# Nanobody mutations against dUTP diphosphatase

The nanobody covers a patch of dUTP diphosphatase made of loops, short strands and helices, where acidic side chains lie beside exposed hydrophobic ones. All structures and binding changes here are computed, not measured.

Target sequence: MKKIDYTLLDGQTYQLEFKGGYGHSVGIDVALAEDVELHYGEFKICSLGFTMKVPDGYKADLRPRSSTFKTWGVIQANHLGLFEPSYSSTQDCWAIPLFRPLDYIALQQLAVGDKSILDDVLVIPKGTRIGQIEIFKAQDEIELNCMSNEEYQKKYPNVRGGFGSTGTK

Starting nanobody: DVQLVESGGGVVQPGGSLRLSCVASGYTFNILVVGWYRQAPGKEREKVAHIIYSGKTRYADSAKGRFTISRDESKNTVYLQMNSLRPEDTAAYYCRALKHPERLSYWGQGTLVTVSS

Predicted structure:
Amino acid sequence: MKKIDYTLLDGQTYQLEFKGGYGHSVGIDVALAEDVELHYGEFKICSLGFTMKVPDGYKADLRPRSSTFKTWGVIQANHLGLFEPSYSSTQDCWAIPLFRPLDYIALQQLAVGDKSILDDVLVIPKGTRIGQIEIFKAQDEIELNCMSNEEYQKKYPNVRGGFGSTGTK
Amino acid sequence: DVQLVESGGGVVQPGGSLRLSCVASGYTFNILVVGWYRQAPGKEREKVAHIIYSGKTRYADSAKGRFTISRDESKNTVYLQMNSLRPEDTAAYYCRALKHPERLSYWGQGTLVTVSS
């Protein structure tokens, strides 16, 4: 079993838990270290109140929980956070960038002429489990080899197809 | 559900004061933000002030220095103290409660404030 060291920052007391096994989440829940206030269209980098030494040869991905948008109406602005072993000092506080888009609820209110909805403030309390991290083995070392287009076509001639019209012209 | 009832509106001379009350009832759990909004005839509704669950307050520029939002948790009531009233403060005033994380909002029926010159 791989042991991963972490520490709490700025007086935080919550503990990271990995409850693996059947019927449990595959990620480690992370929580906001402070209250977050967001207006529509606002973006903030929000502290999670810890740092972690991801083992050499490994990486961590930070993603929202499945319920984050439904519950809070925010998205993780960078889509997925990548944490490398080097981001592990007590000066390297892990954070989640949160964006509050204009959502379906706001659009419905605007459609009926209530522009005051744009003045609403969302408050996400400290300690809210807002995201999750997963630990993965990092990509193997690779060498990228840029080939000429002609050489590439000769080596890999089979067309998979994708978007757009295939075989029509 | 949550019901909000505003009171305290009326007619007042310029320079006068009024205190609006917003009493919440029903399932008031998880109300994280309560705000006062107003709408003057022919104008869009605008936020005047809000108070969040921690007690922190914010004010629109038009209200700063003249209005104070506060709450009494024991009475499930949020107040808007309005001082130095001006004719342009004439509006219907509405209380709004925002529940999180369910992202539900509730409005009161409003209370009318008239500042006659």

Numbering is sequential along each chain, not an antibody scheme. Target residues are labelled as such; all others belong to the binder. The starting design is the first running best.

## 1. Positions 33, 53, 101 and 103

This candidate changes valine 33 to alanine (CDR1), tyrosine 53 to phenylalanine (CDR2), and proline 101 to alanine and arginine 103 to phenylalanine (CDR3). It is predicted to bind far less avidly than the running best and is dropped.

The mutant cannot be placed reliably. Beforehand, Val33 rests on target Val121 and Val123, Tyr53 hydrogen-bonds to target Asp35, and Arg103 pairs with target Asp103. Several supports may go at once.

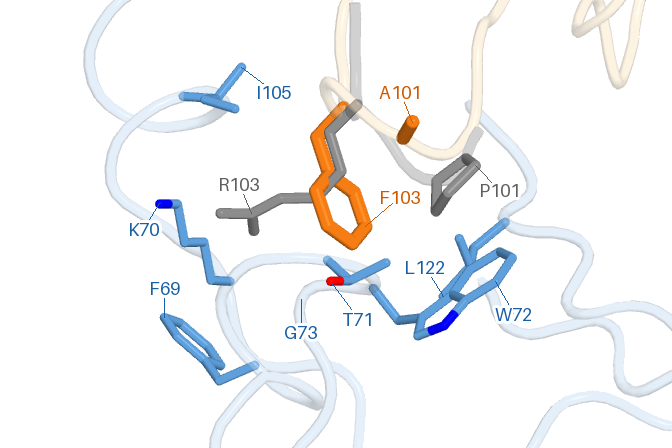
Arginine 103 to phenylalanine and proline 101 to alanine, overlaid on the earlier pose near target Thr71 and Trp72, with old side chains gray, new ones orange and the target blue. Dashes in these pictures mark polar contacts in a single prediction; only those that persist from model to model count as bonds in the text.

## 2. Positions 29 and 99

Engineered into the running best, phenylalanine 29 to proline (CDR1) and lysine 99 to arginine (CDR3) tighten predicted binding. Both are carried forward.

Neither position holds the target steadily, before or after, and His100 loses its contact with target Trp72. The contacts leave the gain unexplained.

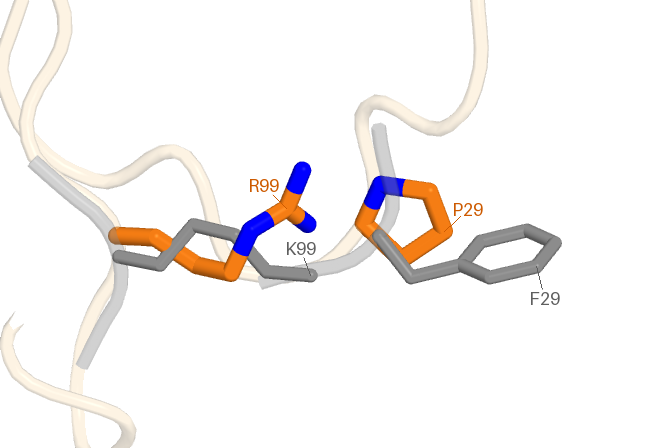
Phenylalanine 29 to proline and lysine 99 to arginine, with no target residue near enough to draw.

## 3. Positions 53, 57, 98 and 100

The variant with tyrosine 53 to phenylalanine and threonine 57 to alanine (CDR2), plus leucine 98 to asparagine and histidine 100 to glutamine (CDR3), is modelled as a stronger binder. It becomes the running best.

Leu98 only leans on target Asp120, whereas Asn98 hydrogen-bonds to it and to the backbone of target Val121. Gln100 keeps histidine's contact with target Leu122 and adds bonds to the backbone of target Val121 and Val123. Phe53 stays in place but cannot bond to target Asp35, Tyr37 loses a bond to target Asp120, and position 57 makes no steady contact. Amides suit exposed backbone and plausibly drive the gain, though neither is tested alone.

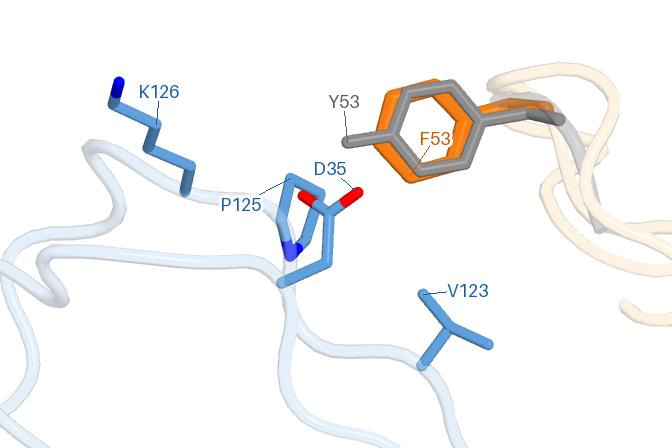
Tyrosine 53 to phenylalanine beside target Asp35, Val123 and Pro125.

## 4. Positions 53 and 54

The CDR2 mutant with phenylalanine 53 to glutamate and serine 54 to isoleucine is expected to bind far less avidly than the running best. It is discarded.

Glu53 gives up the ring's contacts with target Asp35, Val123 and Pro125, and Lys56 loses its salt bridge to target Glu37. Position 54 only grazes target Asp35 either way. A carboxylate probably suits neither the hydrophobic surface nor the neighbouring acid.

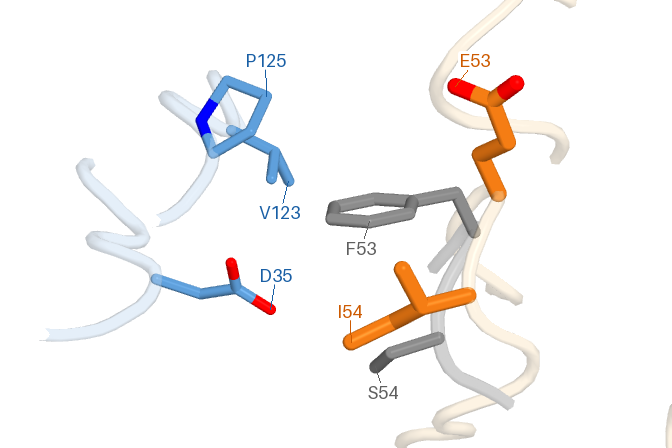
Phenylalanine 53 to glutamate and serine 54 to isoleucine near target Asp35, Val123 and Pro125.

## 5. Positions 99 and 100

Introduced into CDR3, arginine 99 to glutamate and glutamine 100 to asparagine greatly loosen predicted binding. Neither is kept.

The shorter Asn100 still bonds to the backbone of target Val123 and now meets target Trp72, but lets go of target Val121 and Leu122. Reach may matter here. Position 99 has no steady contact, though its new negative charge could be unwelcome near an acidic surface.

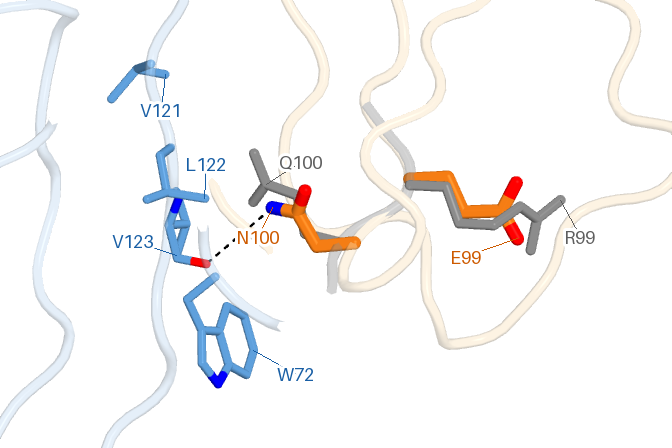
Glutamine 100 to asparagine and arginine 99 to glutamate, with target Trp72, Val121, Leu122 and Val123.

## 6. Positions 58 and 103

With arginine 58 to lysine (CDR2) and arginine 103 to tyrosine (CDR3), the modelled variant appears a much weaker binder. The running best stands.

Lys58 keeps the salt bridge to target Glu37 but lies near the like charge of target Lys44. Arg103 only brushes the target in the running best, while Tyr103 hydrogen-bonds to target Asp120. Meanwhile Arg96 stops resting on that aspartate, Lys47 loses a backbone bond to target Asp119, and Lys56 loses its salt bridge. The new bond apparently does not repay these losses.

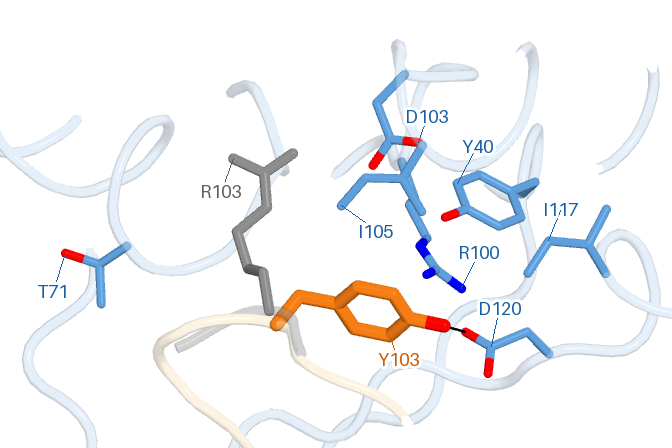
Arginine 103 to tyrosine among target Asp103, Ile105 and Asp120.

## 7. Positions 101 and 105

The CDR3 mutant with proline 101 to valine and serine 105 to aspartate is predicted to bind far less avidly than the running best. It is set aside.

Pro101 sits against target Thr71 and Trp72, whereas Val101 merely skims the threonine. Position 105 has no steady contact. Leu32 and Gln100 pick up target Trp72, but Asn98 loses its hydrogen bonds, suggesting that proline's rigid ring helps position the loop.

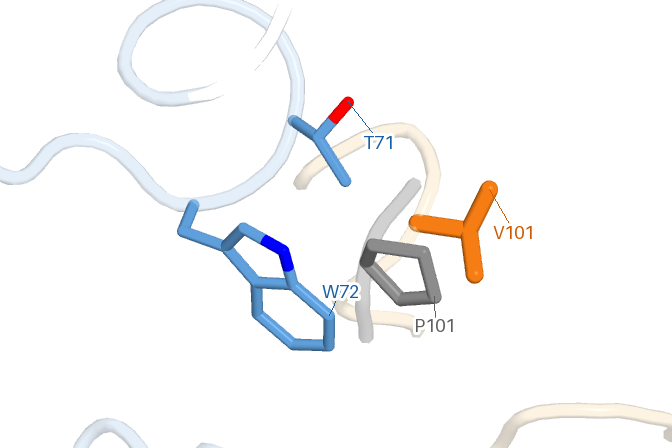
Proline 101 to valine beside target Thr71 and Trp72.

## 8. Positions 33 and 103

Built into the running best, valine 33 to glutamate (CDR1) and arginine 103 to histidine (CDR3) sharply loosen predicted binding. Both are dropped.

No dependable binding arrangement emerges. Glutamate would put a charge against target Val121 and Val123, a likely penalty, though the loss of the lightly engaged Arg103 may contribute.

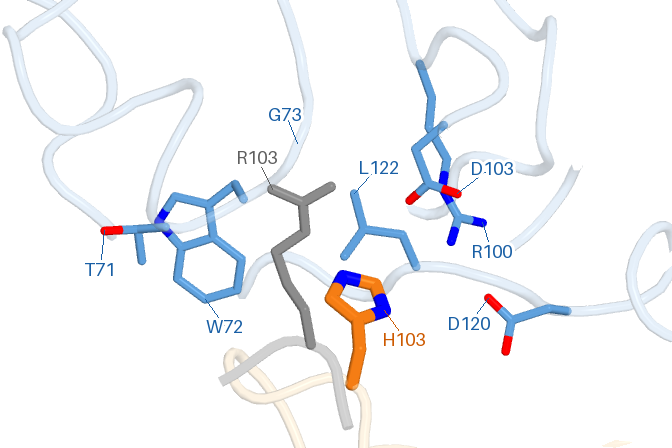
Arginine 103 to histidine near target Trp72, Asp103 and Asp120.

## 9. Positions 33, 54, 98 and 105

This variant combines valine 33 to tyrosine (CDR1), serine 54 to proline (CDR2), and asparagine 98 to glutamine and serine 105 to alanine (CDR3). It is modelled as a much weaker binder and goes no further.

Its placement is uncertain. Tyrosine may be too bulky for valine's seat on target Val121 and Val123, and glutamine may overshoot Asn98's hydrogen-bond partners. The serines had little or no contact to lose.

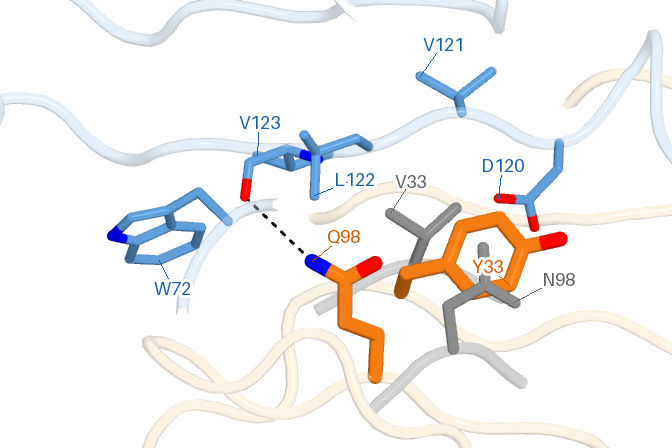
Asparagine 98 to glutamine and valine 33 to tyrosine near target Asp120, Val121 and Val123.

## 10. Positions 50 and 52

The CDR2 mutant with histidine 50 to isoleucine and isoleucine 52 to tyrosine is expected to bind far less avidly than the running best. It is not retained.

His50 and Ile52 cover target Val121 and Val123 respectively, and their replacements give no trustworthy complex. Shape may count here as much as hydrophobicity.

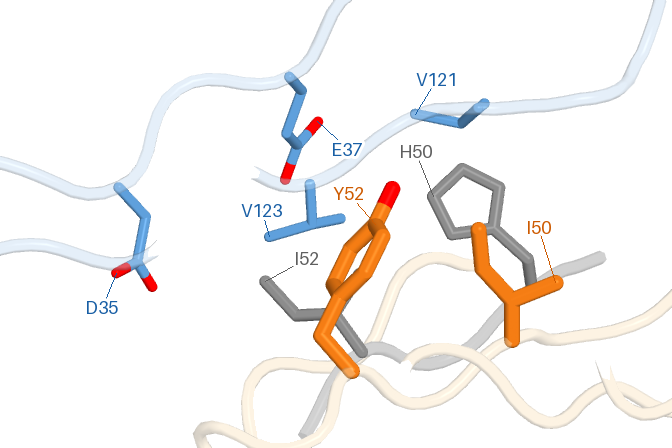
Isoleucine 52 to tyrosine and histidine 50 to isoleucine near target Glu37, Val121 and Val123.

## 11. Positions 33 and 96

Together, valine 33 to proline (CDR1) and arginine 96 to tyrosine (CDR3) greatly loosen predicted binding. The running best is unchanged.

The mutant's position is unresolved. Tyrosine cannot reproduce Arg96's salt bridge to target Asp120, and proline may distort the backbone facing target Val121 and Val123.

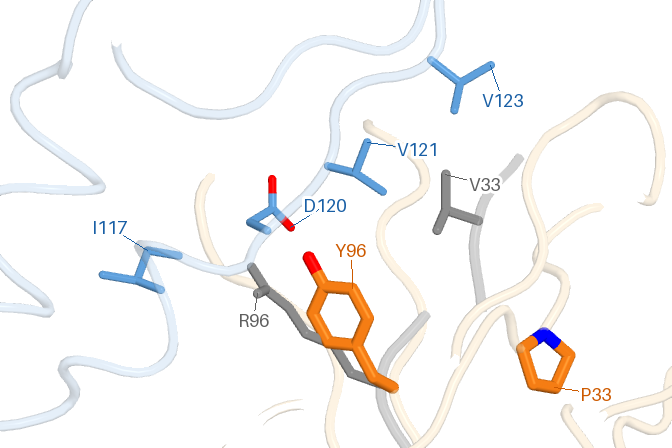
Arginine 96 to tyrosine and valine 33 to proline, overlaid on the earlier pose near target Asp120, Val121 and Val123.

## 12. Positions 53 and 56

The CDR2 variant with phenylalanine 53 to tyrosine and lysine 56 to threonine appears a stronger binder in the modelled complex. It becomes the running best.

Tyr53 keeps the ring contacts and restores the hydrogen bond to target Asp35, which Ser54 now also bonds and Ile52 touches. Thr56 gives up lysine's salt bridge and only grazes target Glu37. A closer fit around the aspartate seems to outweigh that loss.

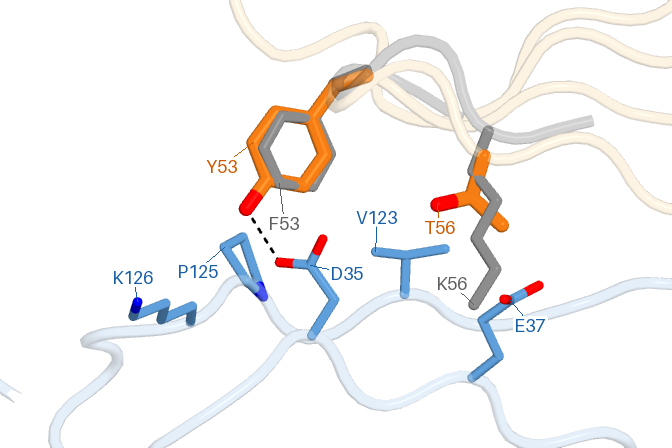
Phenylalanine 53 to tyrosine and lysine 56 to threonine beside target Asp35, Glu37, Val123 and Pro125.

## 13. Positions 54 and 96

The mutant with serine 54 to threonine (CDR2) and arginine 96 to tyrosine (CDR3) is predicted to bind far less avidly than the running best. It is discarded.

Thr54 loses serine's hydrogen bond to target Asp35, and Tyr96 disengages from target Asp120. Asn98 and Arg103 also lose bonds to the target backbone. Weaker holds on both aspartates probably outweigh Tyr37's new contact with target Asp119.

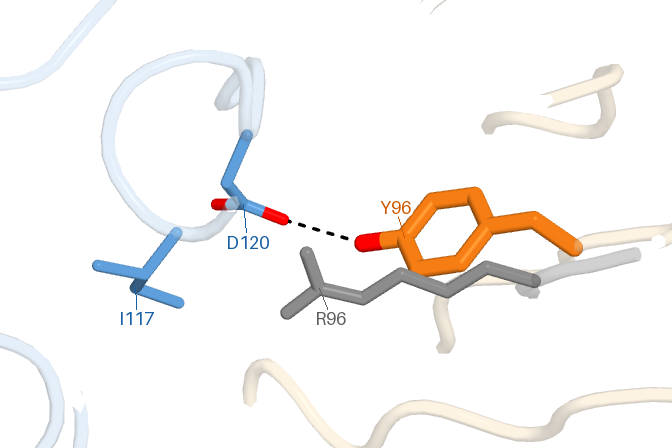
Arginine 96 to tyrosine near target Ile117 and Asp120.

## 14. Positions 52 and 103

Engineered into the running best, isoleucine 52 to leucine (CDR2) and arginine 103 to aspartate (CDR3) sharply loosen predicted binding. Neither is adopted.

No reliable complex is found. In the running best, Arg103 bonds to the backbone of target Lys70 and pairs with target Asp103, which an aspartate would likely repel. Leucine's different branching may also disturb Ile52's fit against target Asp35, Glu37 and Val123.

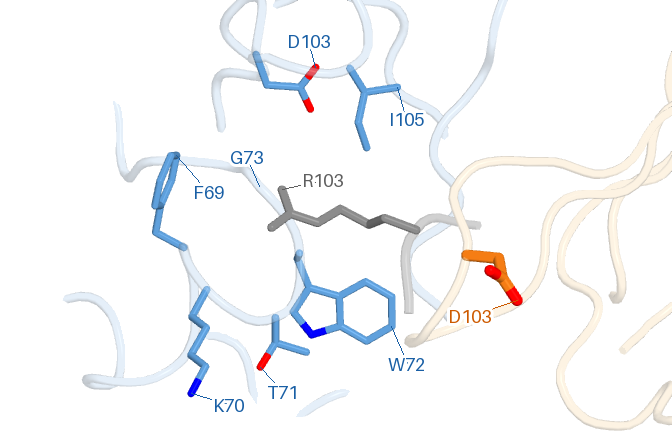
Arginine 103 to aspartate, overlaid on the earlier pose near target Lys70 and Asp103.

## 15. Positions 50, 52, 54 and 103

This variant carries histidine 50 to asparagine, isoleucine 52 to valine and serine 54 to threonine (CDR2), plus arginine 103 to lysine (CDR3). It is modelled as a much weaker binder and is dropped.

It cannot be positioned with confidence. Though fairly conservative, each mutation alters a working contact, including His50's hydrogen bond to target Glu37 and Ser54's to target Asp35. Small mismatches may add up.

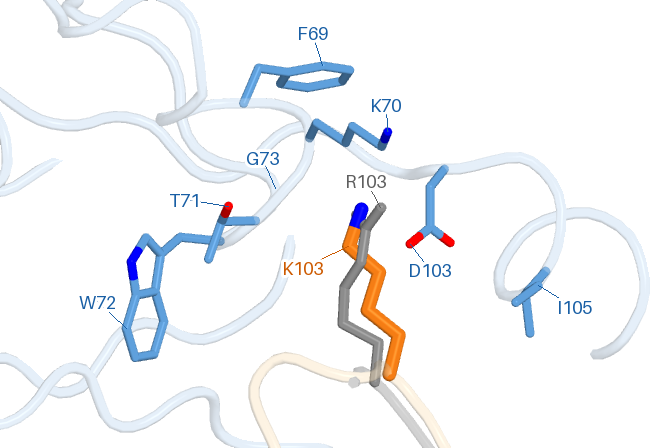
Arginine 103 to lysine near target Lys70, Trp72 and Asp103.

## What the target wants

Candidate 12 is the overall best, with a confidently modelled interface and far stronger predicted binding than the start. It carries Pro29, Thr56, Ala57, Asn98, Arg99 and Gln100.

Final nanobody: DVQLVESGGGVVQPGGSLRLSCVASGYTPNILVVGWYRQAPGKEREKVAHIIYSGTARYADSAKGRFTISRDESKNTVYLQMNSLRPEDTAAYYCRANRQPERLSYWGQGTLVTVSS

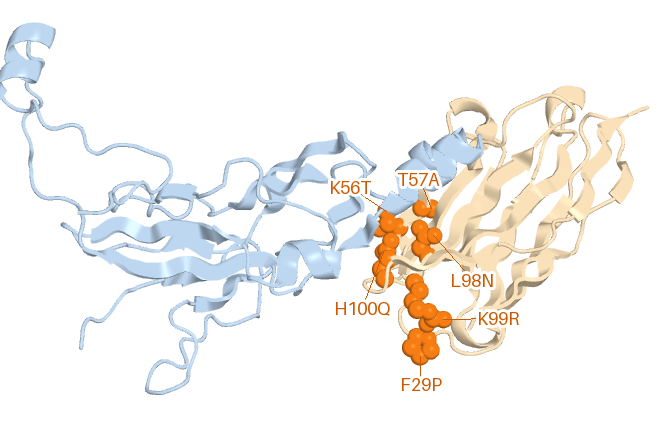
The final complex, with the target pale blue, the binder pale orange and side chains differing from the start as orange spheres.

The predictions favor a close fit over target Val121, Val123 and Pro125, supplied by Leu32, Val33, His50, Ile52 and Tyr53. They favor hydroxyls at 53 and 54 for target Asp35, amides at 98 and 100 for the target backbone, and proline at 101 against target Trp72. Arginines at 58, 96 and 103 pair with target Glu37, Asp120 and Asp103 respectively. Framework residues Tyr37, Glu44, Arg45 and Lys47, never mutated, hold the target between Asp114 and Asp119.

The predictions argue against new acidic side chains, reshaping the hydrophobic core of the interface, and replacing those arginines. Every candidate altering Val33, Ile52 or Arg103 fares far worse, but mutations always come in groups, so each position's importance remains an inference.